Minibinder design against a bacterial cytidine deaminase

Target sequence: MTFSNPEDQKLLTLAKATAVRVSATQGAAVRDETGRTYAAASVELDSITLDALELALGMALSSGATAIEAAITFGSEPIARARLAIREISPSALLASVDQDGKISTF

Starting binder, 81 residues: MVTLSELVDAFAERRPDSPEELAAALREVLEDAGLRLSSAFDDDEYEVVAEAFFEGGTEEEKRAFLQYLVDSGDLVAADDD

Predicted starting complex, target first:
């Protein structure tokens, strides 16, 4: 178990599941202030690259979320813009990434 | 005892008819093997996990994801609650 809080562990699992679904190199999941979860996988086209954490945050905010309790990325590290956005709206949120080897980074 | 490769085969054989049936299909395949996801997962979250097994990924990725679910404690014996 990577995270001791089961709700945070579930976010990692949802991030991985989403990445597996589309064979993406990165997945992410966020949990908002009401406990709702949002998950996305990275997009890598020649014309556009979209970070999974940025996508998951965008889903949450566009659905009306006002704060994030936790945000977890699997695979590649989330880009700085996405991490700054999380801190802008939720300074105390859990913000972590887990790489392919299971190494945890917190931000 | 059902192996992880046998579970991958079971997922490949199960044909959910629609997106609304993905969570139920996952429950059925796991239940036939005596398994379930932990009680932390609701129906919407079962659907997210089911998409990995029914809609995407290679067999190798699915087996690795199954092994992850076992190691993480997310996949448990059906009577373990």
């Amino acid at each position: 178990m990577t995270f001791s809080n089961p709700e945070d562990q579930k976010l990692l699992t949802l991030a991985k599941a989403t990445a597996v679904r589309v064979s993406a190199t990165q997945g992410a999941a966020v949990r908002d202030e009401t406990g709702r979860t949002y998950a996305a996988a990275s997009v890598e086209l020649d014309s556009i690259t979209l970070d999974a954490l940025e996508l998951a945050l965008g889903m949450a905010l566009s659905s009306g979320a006002t704060a994030i309790e936790a945000a977890i990325t699997f695979g590649s590290e989330p880009i700085a813009r996405a991490r700054l956005a999380i801190r802008e709206i939720s300074p105390s949120a859990l913000l972590a990434s887990v790489d392919q080897d299971g190494k945890i980074s917190t931000f | 005892m059902v192996t992880l490769s046998e579970l991958v085969d079971a997922f490949a054989e199960r044909r959910p008819d629609s997106p609304e049936e993905l969570a139920a299909a996952l429950r059925e395949v796991l239940e036939d093997a005596g398994l379930r996801l932990s009680s932390a997962f609701d129906d919407d979250e079962y659907e997210v996990v089911a998409e990995a097994f029914f809609e995407g990924g290679t067999e190798e990725e699915k087996r690795a994801f199954l092994q992850y679910l076992v190691d993480s404690g997310d996949l448990v014996a059906a009577d373990d609650d």

The site is a helix near the N-terminus of the deaminase. Target Leu14, Ala17 and Val20 form a nonpolar stretch beside Thr13, with Lys10 toward one end and Arg21 and Ser23 at the other. The binder meets it with helices 3 and 4 and neighbouring loops. Every structure and every effect on binding here comes from computational prediction, not measurement. Each round mutates the baseline, the best binder so far, and is compared with it.

Round 1. Glu51Arg/Glu61His/Asp71Glu moves predicted binding downward. Arg51 in helix 3 puts a positive charge beside target Arg21, while His61 in helix 4 gives up the glutamate's hydrogen bond to target Ser23. Position 71 loses only a faint contact with target Met1. Repulsion and the missing bond are both plausible causes.

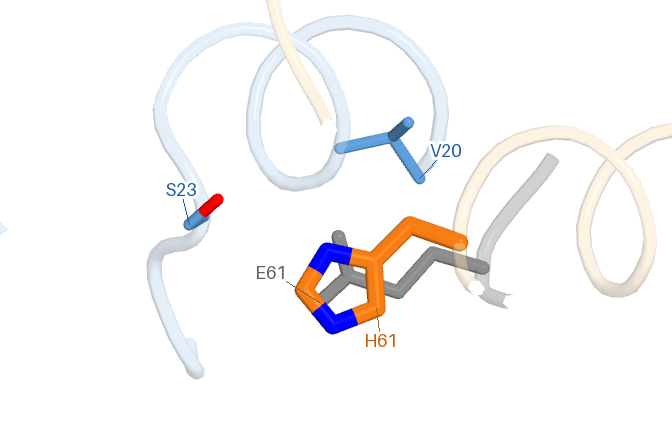
Glu61His near target Val20 and Ser23, with the old side chain gray, the new one orange and target residues blue. These views use one predicted model apiece and draw its polar contacts as dashes; a bond that most other predictions lack is treated as absent in the text.

Round 2. Introducing Phe41Ser/Glu45Asp/Val48Thr sharply lowers predicted affinity, and the binder can no longer be placed reliably. In the baseline, Phe41 lies against target Lys10 and Thr13, Glu45 forms a salt bridge with that lysine, and Val48 covers target Leu14. Smaller or more polar replacements probably strip too much nonpolar surface from this patch.

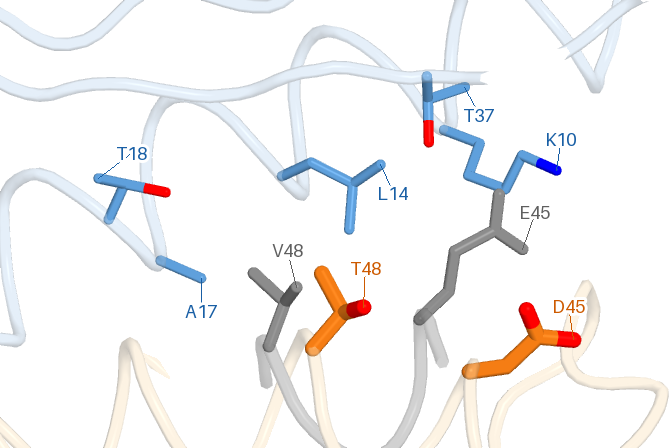
Glu45Asp and Val48Thr overlaid on the baseline pose, near target Lys10, Leu14 and Thr37.

Round 3. After Ser18Asp/Ser38Val/Asp74Tyr, the binder is predicted to hold the target more tightly, and this becomes the baseline. Loop position 74 trades a hydrogen bond to target Thr13 for packing against target Gln9 and a hydrogen bond to the backbone of target Lys10. Binder Glu55 loses its salt bridge to target Arg21. Positions 18 and 38 make no lasting target contact, so the tyrosine's larger surface is the likeliest contributor, though it is not tested alone.

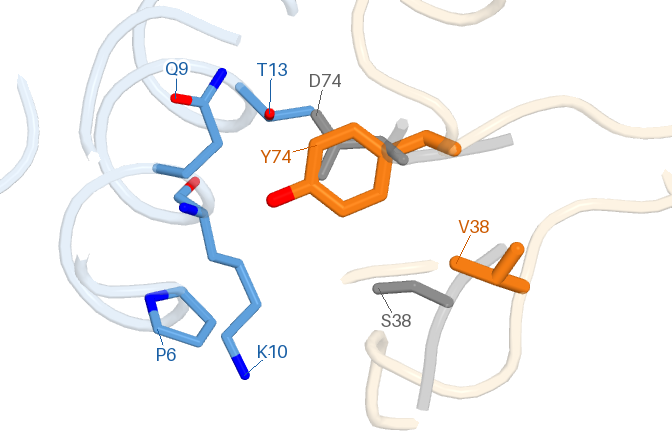
Asp74Tyr and Ser38Val, with target Pro6, Gln9, Lys10 and Thr13.

Round 4. Val49Ile is predicted to enhance affinity and is carried forward. The valine in helix 3 only grazes target Ala17, and isoleucine also brushes target Thr13. Binder Glu55 regains its salt bridge to target Arg21, and binder Glu61 settles against target Val20. The extra carbon may help by adjusting how the helices sit.

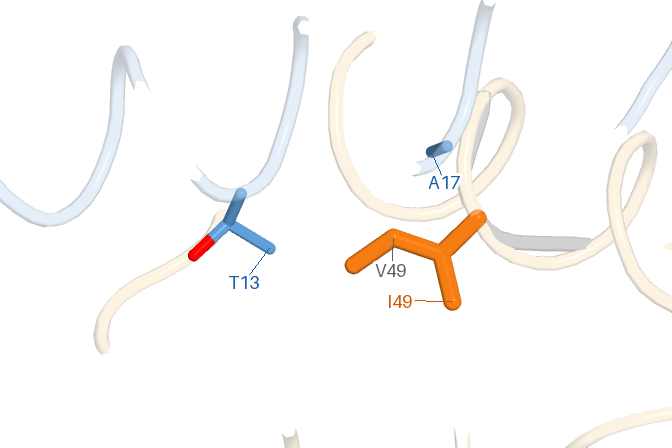
Val49Ile beside target Thr13 and Ala17.

Round 5. With Arg15Phe/Leu37Asp/Tyr68Leu, predicted binding falls steeply and no dependable complex emerges. Tyr68 in helix 4 hydrogen-bonds to target Gln9 and Thr13 and rests against target Leu12 and Lys16. Leucine offers neither its hydroxyl nor its ring. Positions 15 and 37 lie off the interface, but charging a strand leucine could also disturb the fold.

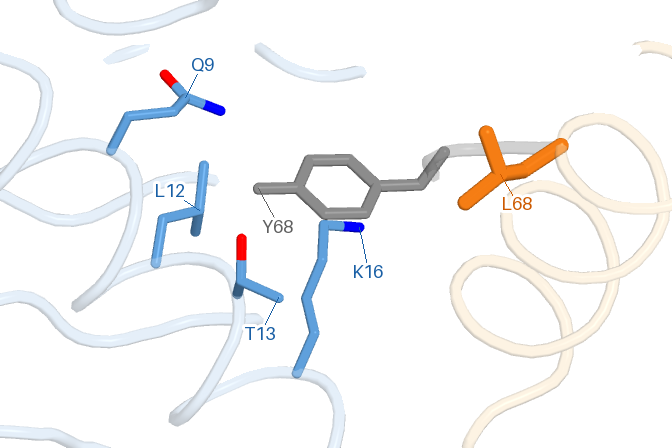
Tyr68Leu overlaid on the baseline pose, with target Gln9, Leu12, Thr13 and Lys16.

Round 6. Ala40Asp/Phe41Trp/Glu45Asp lowers predicted affinity. Trp41 and Asp45 keep their predecessors' contacts, including the salt bridge to target Lys10, but loop position 40 loses its backbone hydrogen bond to that lysine. Binder Glu55 also parts from its salt bridge with target Arg21, and binder Tyr68 from target Leu12, suggesting a small shift across the interface.

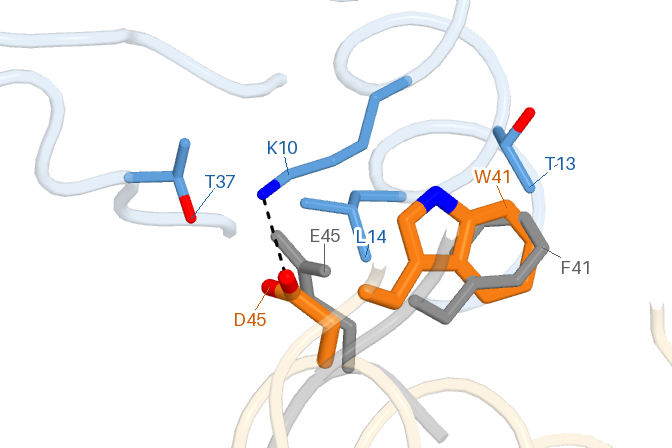
Glu45Asp and Phe41Trp, with target Lys10, Thr13, Leu14 and Thr37.

Round 7. After Lys62Ile, the modelled hold on the target is far looser, with no trustworthy pose. The lysine in helix 4 has only a glancing contact with target Val20, so the contacts do not explain a loss this large.

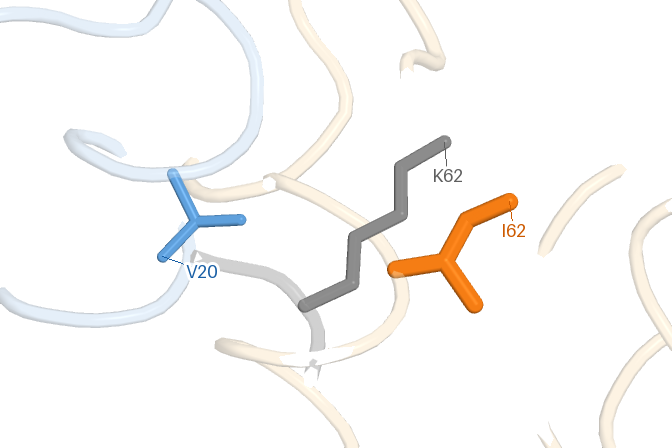
Lys62Ile overlaid on the baseline pose, near target Val20.

Round 8. Glu45Arg/Phe65Ile/Tyr68Phe is predicted to reduce affinity severely, leaving the binder's position uncertain. Arg45 would face target Lys10 with a like charge, and Phe68 lacks the hydrogen-bonding hydroxyl. Ile65 removes the helix 4 ring that spans target Thr13, Lys16, Ala17 and Val20. Any of these could contribute.

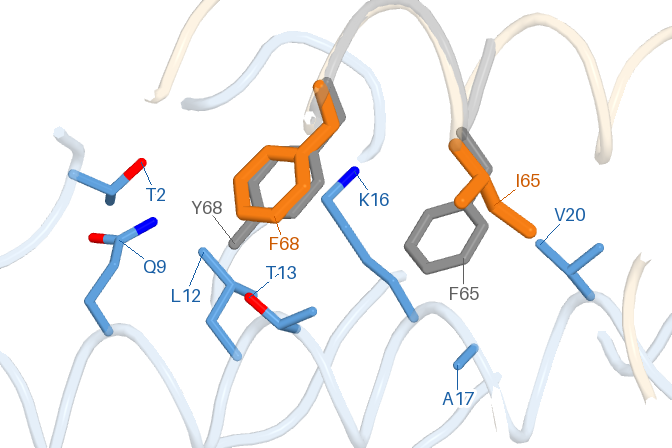
Tyr68Phe and Phe65Ile overlaid on the baseline pose, with target Gln9, Thr13, Lys16, Ala17 and Val20.

Round 9. Phe41Gln/Leu69Lys/Ser72Thr sends predicted binding far downward, without a credible placement. Glutamine replaces the ring lying against target Lys10 and Thr13. Leu69 and Ser72 in helix 4 only skim the target, but a lysine at 69 may bring charge into a partly buried spot near target Thr13.

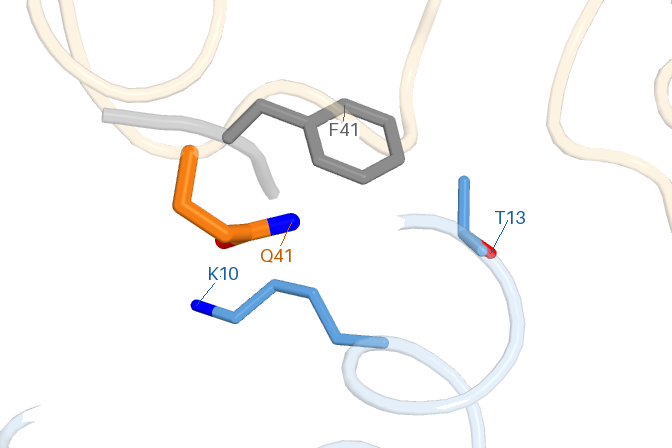
Phe41Gln overlaid on the baseline pose, with target Lys10 and Thr13.

Round 10. Introducing Glu55Tyr/Gly56Arg/Glu61Gln raises predicted affinity, and the variant becomes the baseline. Tyr55 gives up the salt bridge but lies against target Arg21 and Val22. Arg56 meets the same valine and makes a backbone-to-backbone hydrogen bond with target Arg21. Gln61 keeps its contacts with target Val20 and Ser23, and its amide, a donor unlike glutamate, bonds to the backbone of target Ala24. Together they appear to extend the interface over the end of the target helix.

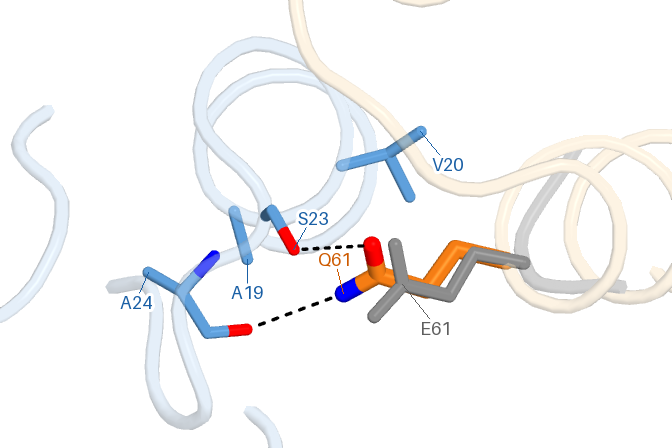
Glu61Gln with target Ala19, Val20, Ser23 and Ala24.

Round 11. After Ala52Ser, the binder is predicted to hold about as tightly as the baseline, which stays. Serine in helix 3 sits against target Ala17 and Val20 as alanine does, with minor rearrangements elsewhere. Its small size probably lets it fit despite the hydroxyl.

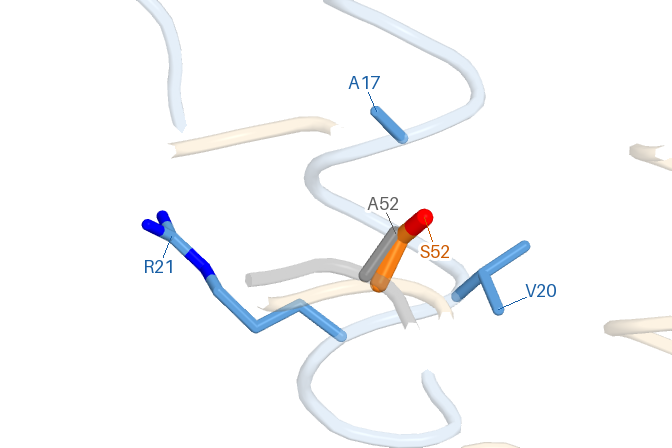
Ala52Ser with target Ala17, Val20 and Arg21.

Round 12. Phe65Arg is predicted to be strongly affinity-reducing, and no convincing pose remains. This single mutation shows that position 65 matters. A flat, nonpolar ring suits target Ala17, Val20 and the carbon chain of Lys16, whereas arginine would likely bury a positive charge beside that lysine.

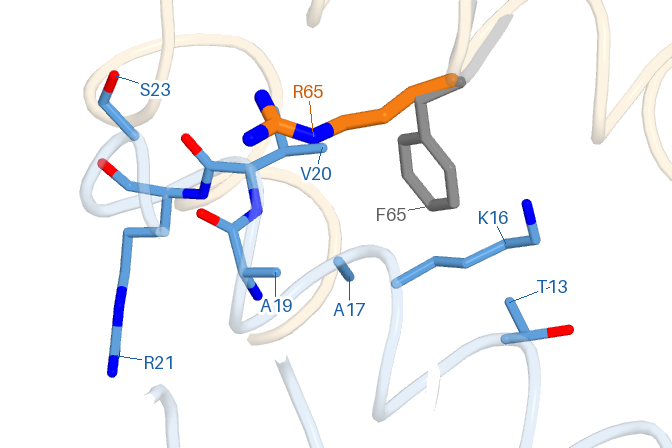
Phe65Arg overlaid on the baseline pose, with target Thr13, Lys16, Ala17 and Val20.

Round 13. Phe41Ile leaves predicted binding essentially level, and the baseline is kept. Isoleucine makes no lasting target contact. Target Lys10 loses its bonds to binder Ala40 and Glu45 but finds a salt bridge with binder Asp42, which may compensate. The loss of this ring alone therefore seems insufficient to explain rounds 2 and 9.

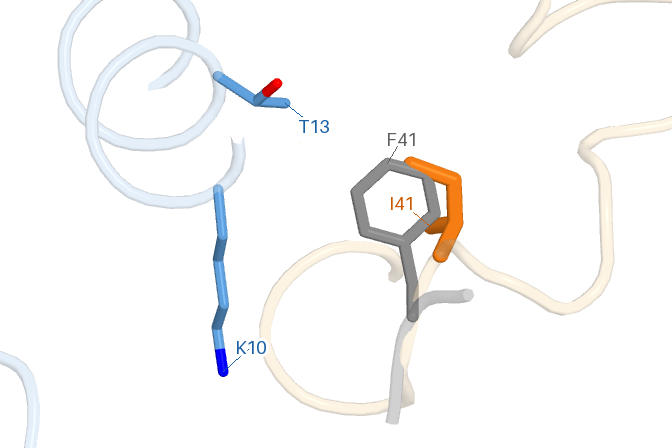
Phe41Ile with target Lys10 and Thr13.

Round 14. Introducing Val48Tyr/Gly57Tyr/Ser72Tyr greatly lowers predicted affinity, and the complex cannot be modelled with confidence. Val48 fits against target Leu14, the Gly57 backbone hydrogen-bonds to those of target Val20 and Arg21, and Ser72 lies at the rim near target Gln9. Bulky rings could crowd these places, and the loop may need glycine's flexibility.

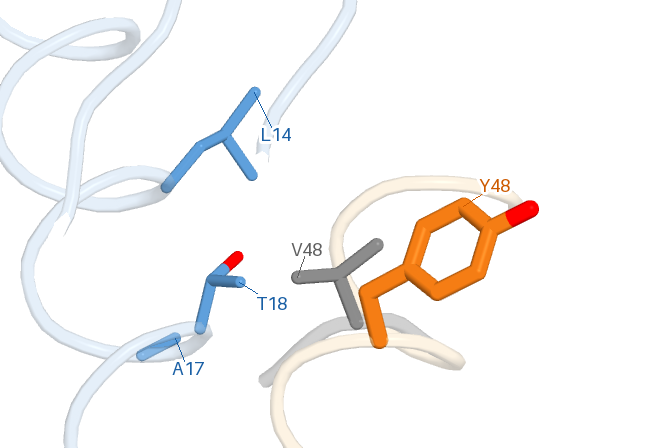
Val48Tyr overlaid on the baseline pose, with target Leu14, Ala17 and Thr18.

Round 15. After Thr58Ser, the predicted hold is much the same, and the baseline stands. Either loop residue only brushes target Ser23, so the methyl group seems to add little.

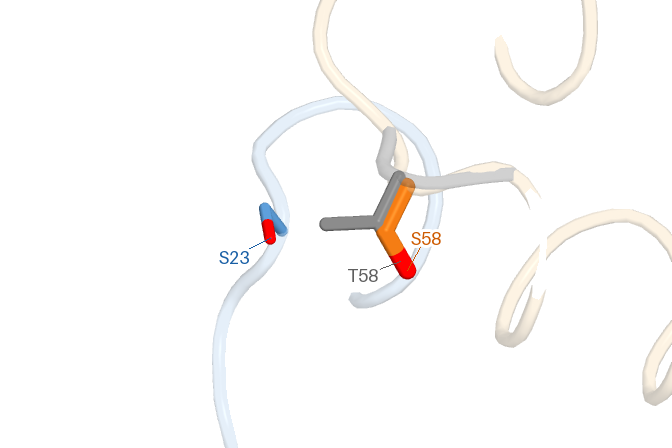
Thr58Ser beside target Ser23.

Round 16. Gln61Glu/Tyr68Trp/Tyr74Asp is predicted to cut affinity heavily. Glu61 loses the hydrogen bonds to target Ser23 and Ala24. Trp68 keeps the packing and reaches the target's Phe74, but makes neither of tyrosine's hydrogen bonds. Binder Asp74 returns to target Thr13, and binder Tyr55 leaves target Arg21 and Val22. New contacts around target Lys10 and Leu14 apparently cannot offset these losses.

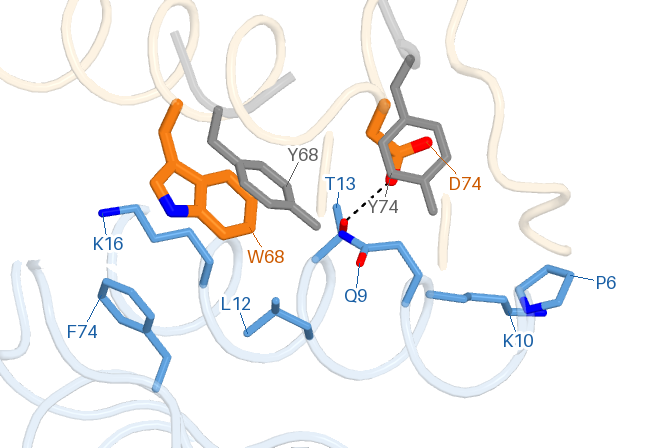
Tyr68Trp and Tyr74Asp, with target Gln9, Leu12, Thr13, Lys16 and Phe74.

Round 17. Ala40Asp/Phe65Leu/Tyr68Asn takes predicted binding steeply downward. This time Asp40 keeps the backbone hydrogen bond to target Lys10. Leu65, however, reaches only target Ala17, and Asn68 retains the bond to target Thr13 and contact with Lys16 while losing target Gln9 and Leu12. The smaller side chains probably leave the centre poorly filled.

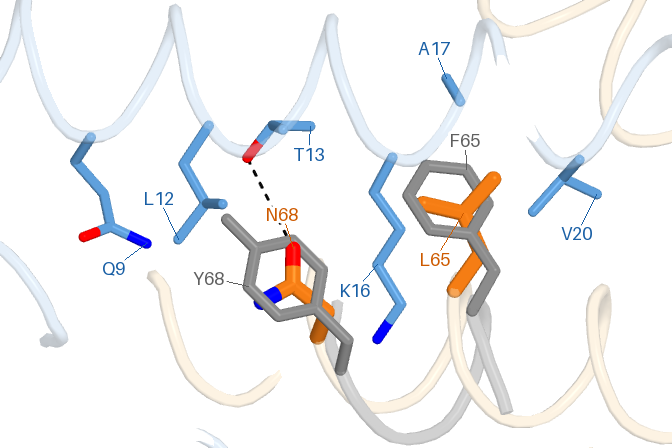
Tyr68Asn and Phe65Leu, with target Gln9, Leu12, Thr13, Lys16, Ala17 and Val20.

Round 18. Introducing Glu45Pro/Phe65Leu/Tyr68Trp lowers predicted affinity by a wide margin. Pro45 loses target Lys10 and Leu14 and may distort helix 3. Leu65 touches only target Val20, and Trp68 again packs without hydrogen bonding. A larger ring at 68 does not rescue this combination.

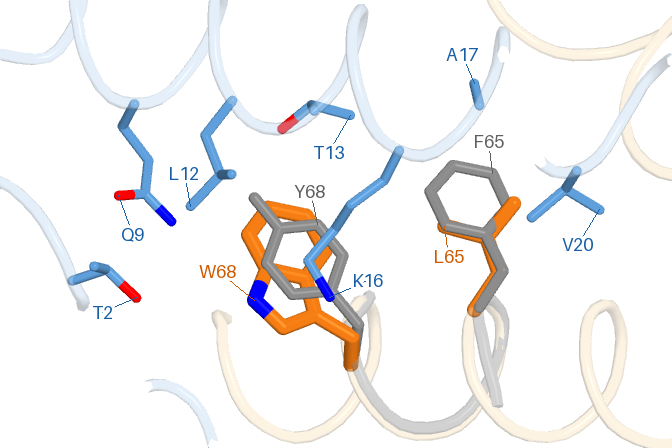
Tyr68Trp and Phe65Leu, with target Gln9, Leu12, Thr13, Lys16, Ala17 and Val20.

Round 19. After Glu51Trp/Gln61Trp/Ser72Leu, the binder is predicted to hold far more loosely, with no reliable placement. The tryptophans replace Glu51, now salt-bridged to target Arg21, and Gln61, which hydrogen-bonds to target Ser23 and Ala24. Leu72 adds bulk at the rim. Nonpolar surface is probably a poor substitute for these polar pairings.

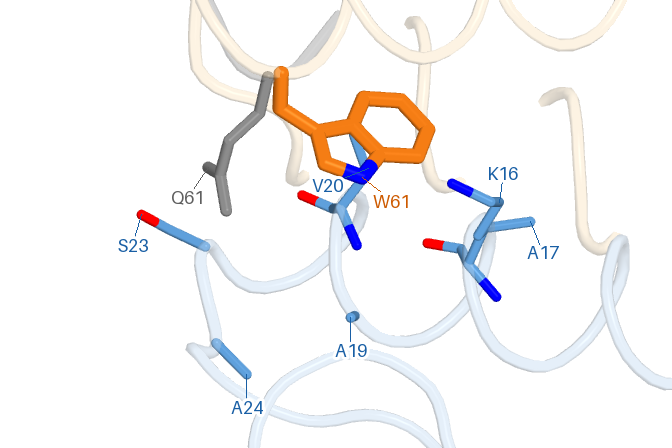
Gln61Trp overlaid on the baseline pose, with target Val20, Ser23 and Ala24.

The best design is the round 10 baseline, Ser18Asp/Ser38Val/Val49Ile/Glu55Tyr/Gly56Arg/Glu61Gln/Asp74Tyr. It is predicted to bind far better than the starting binder, with a confidently modelled interface.

Final sequence: MVTLSELVDAFAERRPDDPEELAAALREVLEDAGLRLVSAFDDDEYEVIAEAFFYRGTEEQKRAFLQYLVDSGYLVAADDD

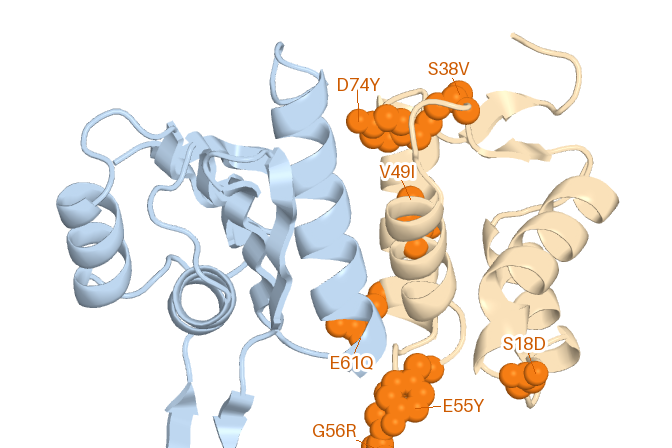
The final complex, with the target pale blue, the binder pale orange and side chains that differ from the start as orange spheres.

The predictions favor a binder that covers the middle of the target helix with Phe65 and Tyr68, the latter supplying both a ring and hydrogen bonds to target Gln9 and Thr13. Every variant changing either fares far worse, although only Phe65Arg is tested alone. Beside them, binder Val48, Ile49 and a small residue at 52 suit target Leu14, Thr13, Ala17 and Val20.

At the ends of the site, the predictions favor binder acids at 45 and 51 facing target Lys10 and Arg21, and Tyr74 against target Gln9. Binder Tyr55, Arg56 and Gln61, favored as a set, work with Gly57 to engage target Val20 through Ala24 by packing and backbone hydrogen bonds. Binder positions 41, 52 and 58 tolerate isoleucine, serine and serine respectively.

The changes to avoid in the binder are arginine at 65 and isoleucine at 62. On evidence from combined mutations only, the predictions also disfavor positive charge opposite target Lys10 or Arg21, smaller side chains at 65 and 68, loss of the Tyr68 hydroxyl, and bulky rings at 48, 51, 57 or 61.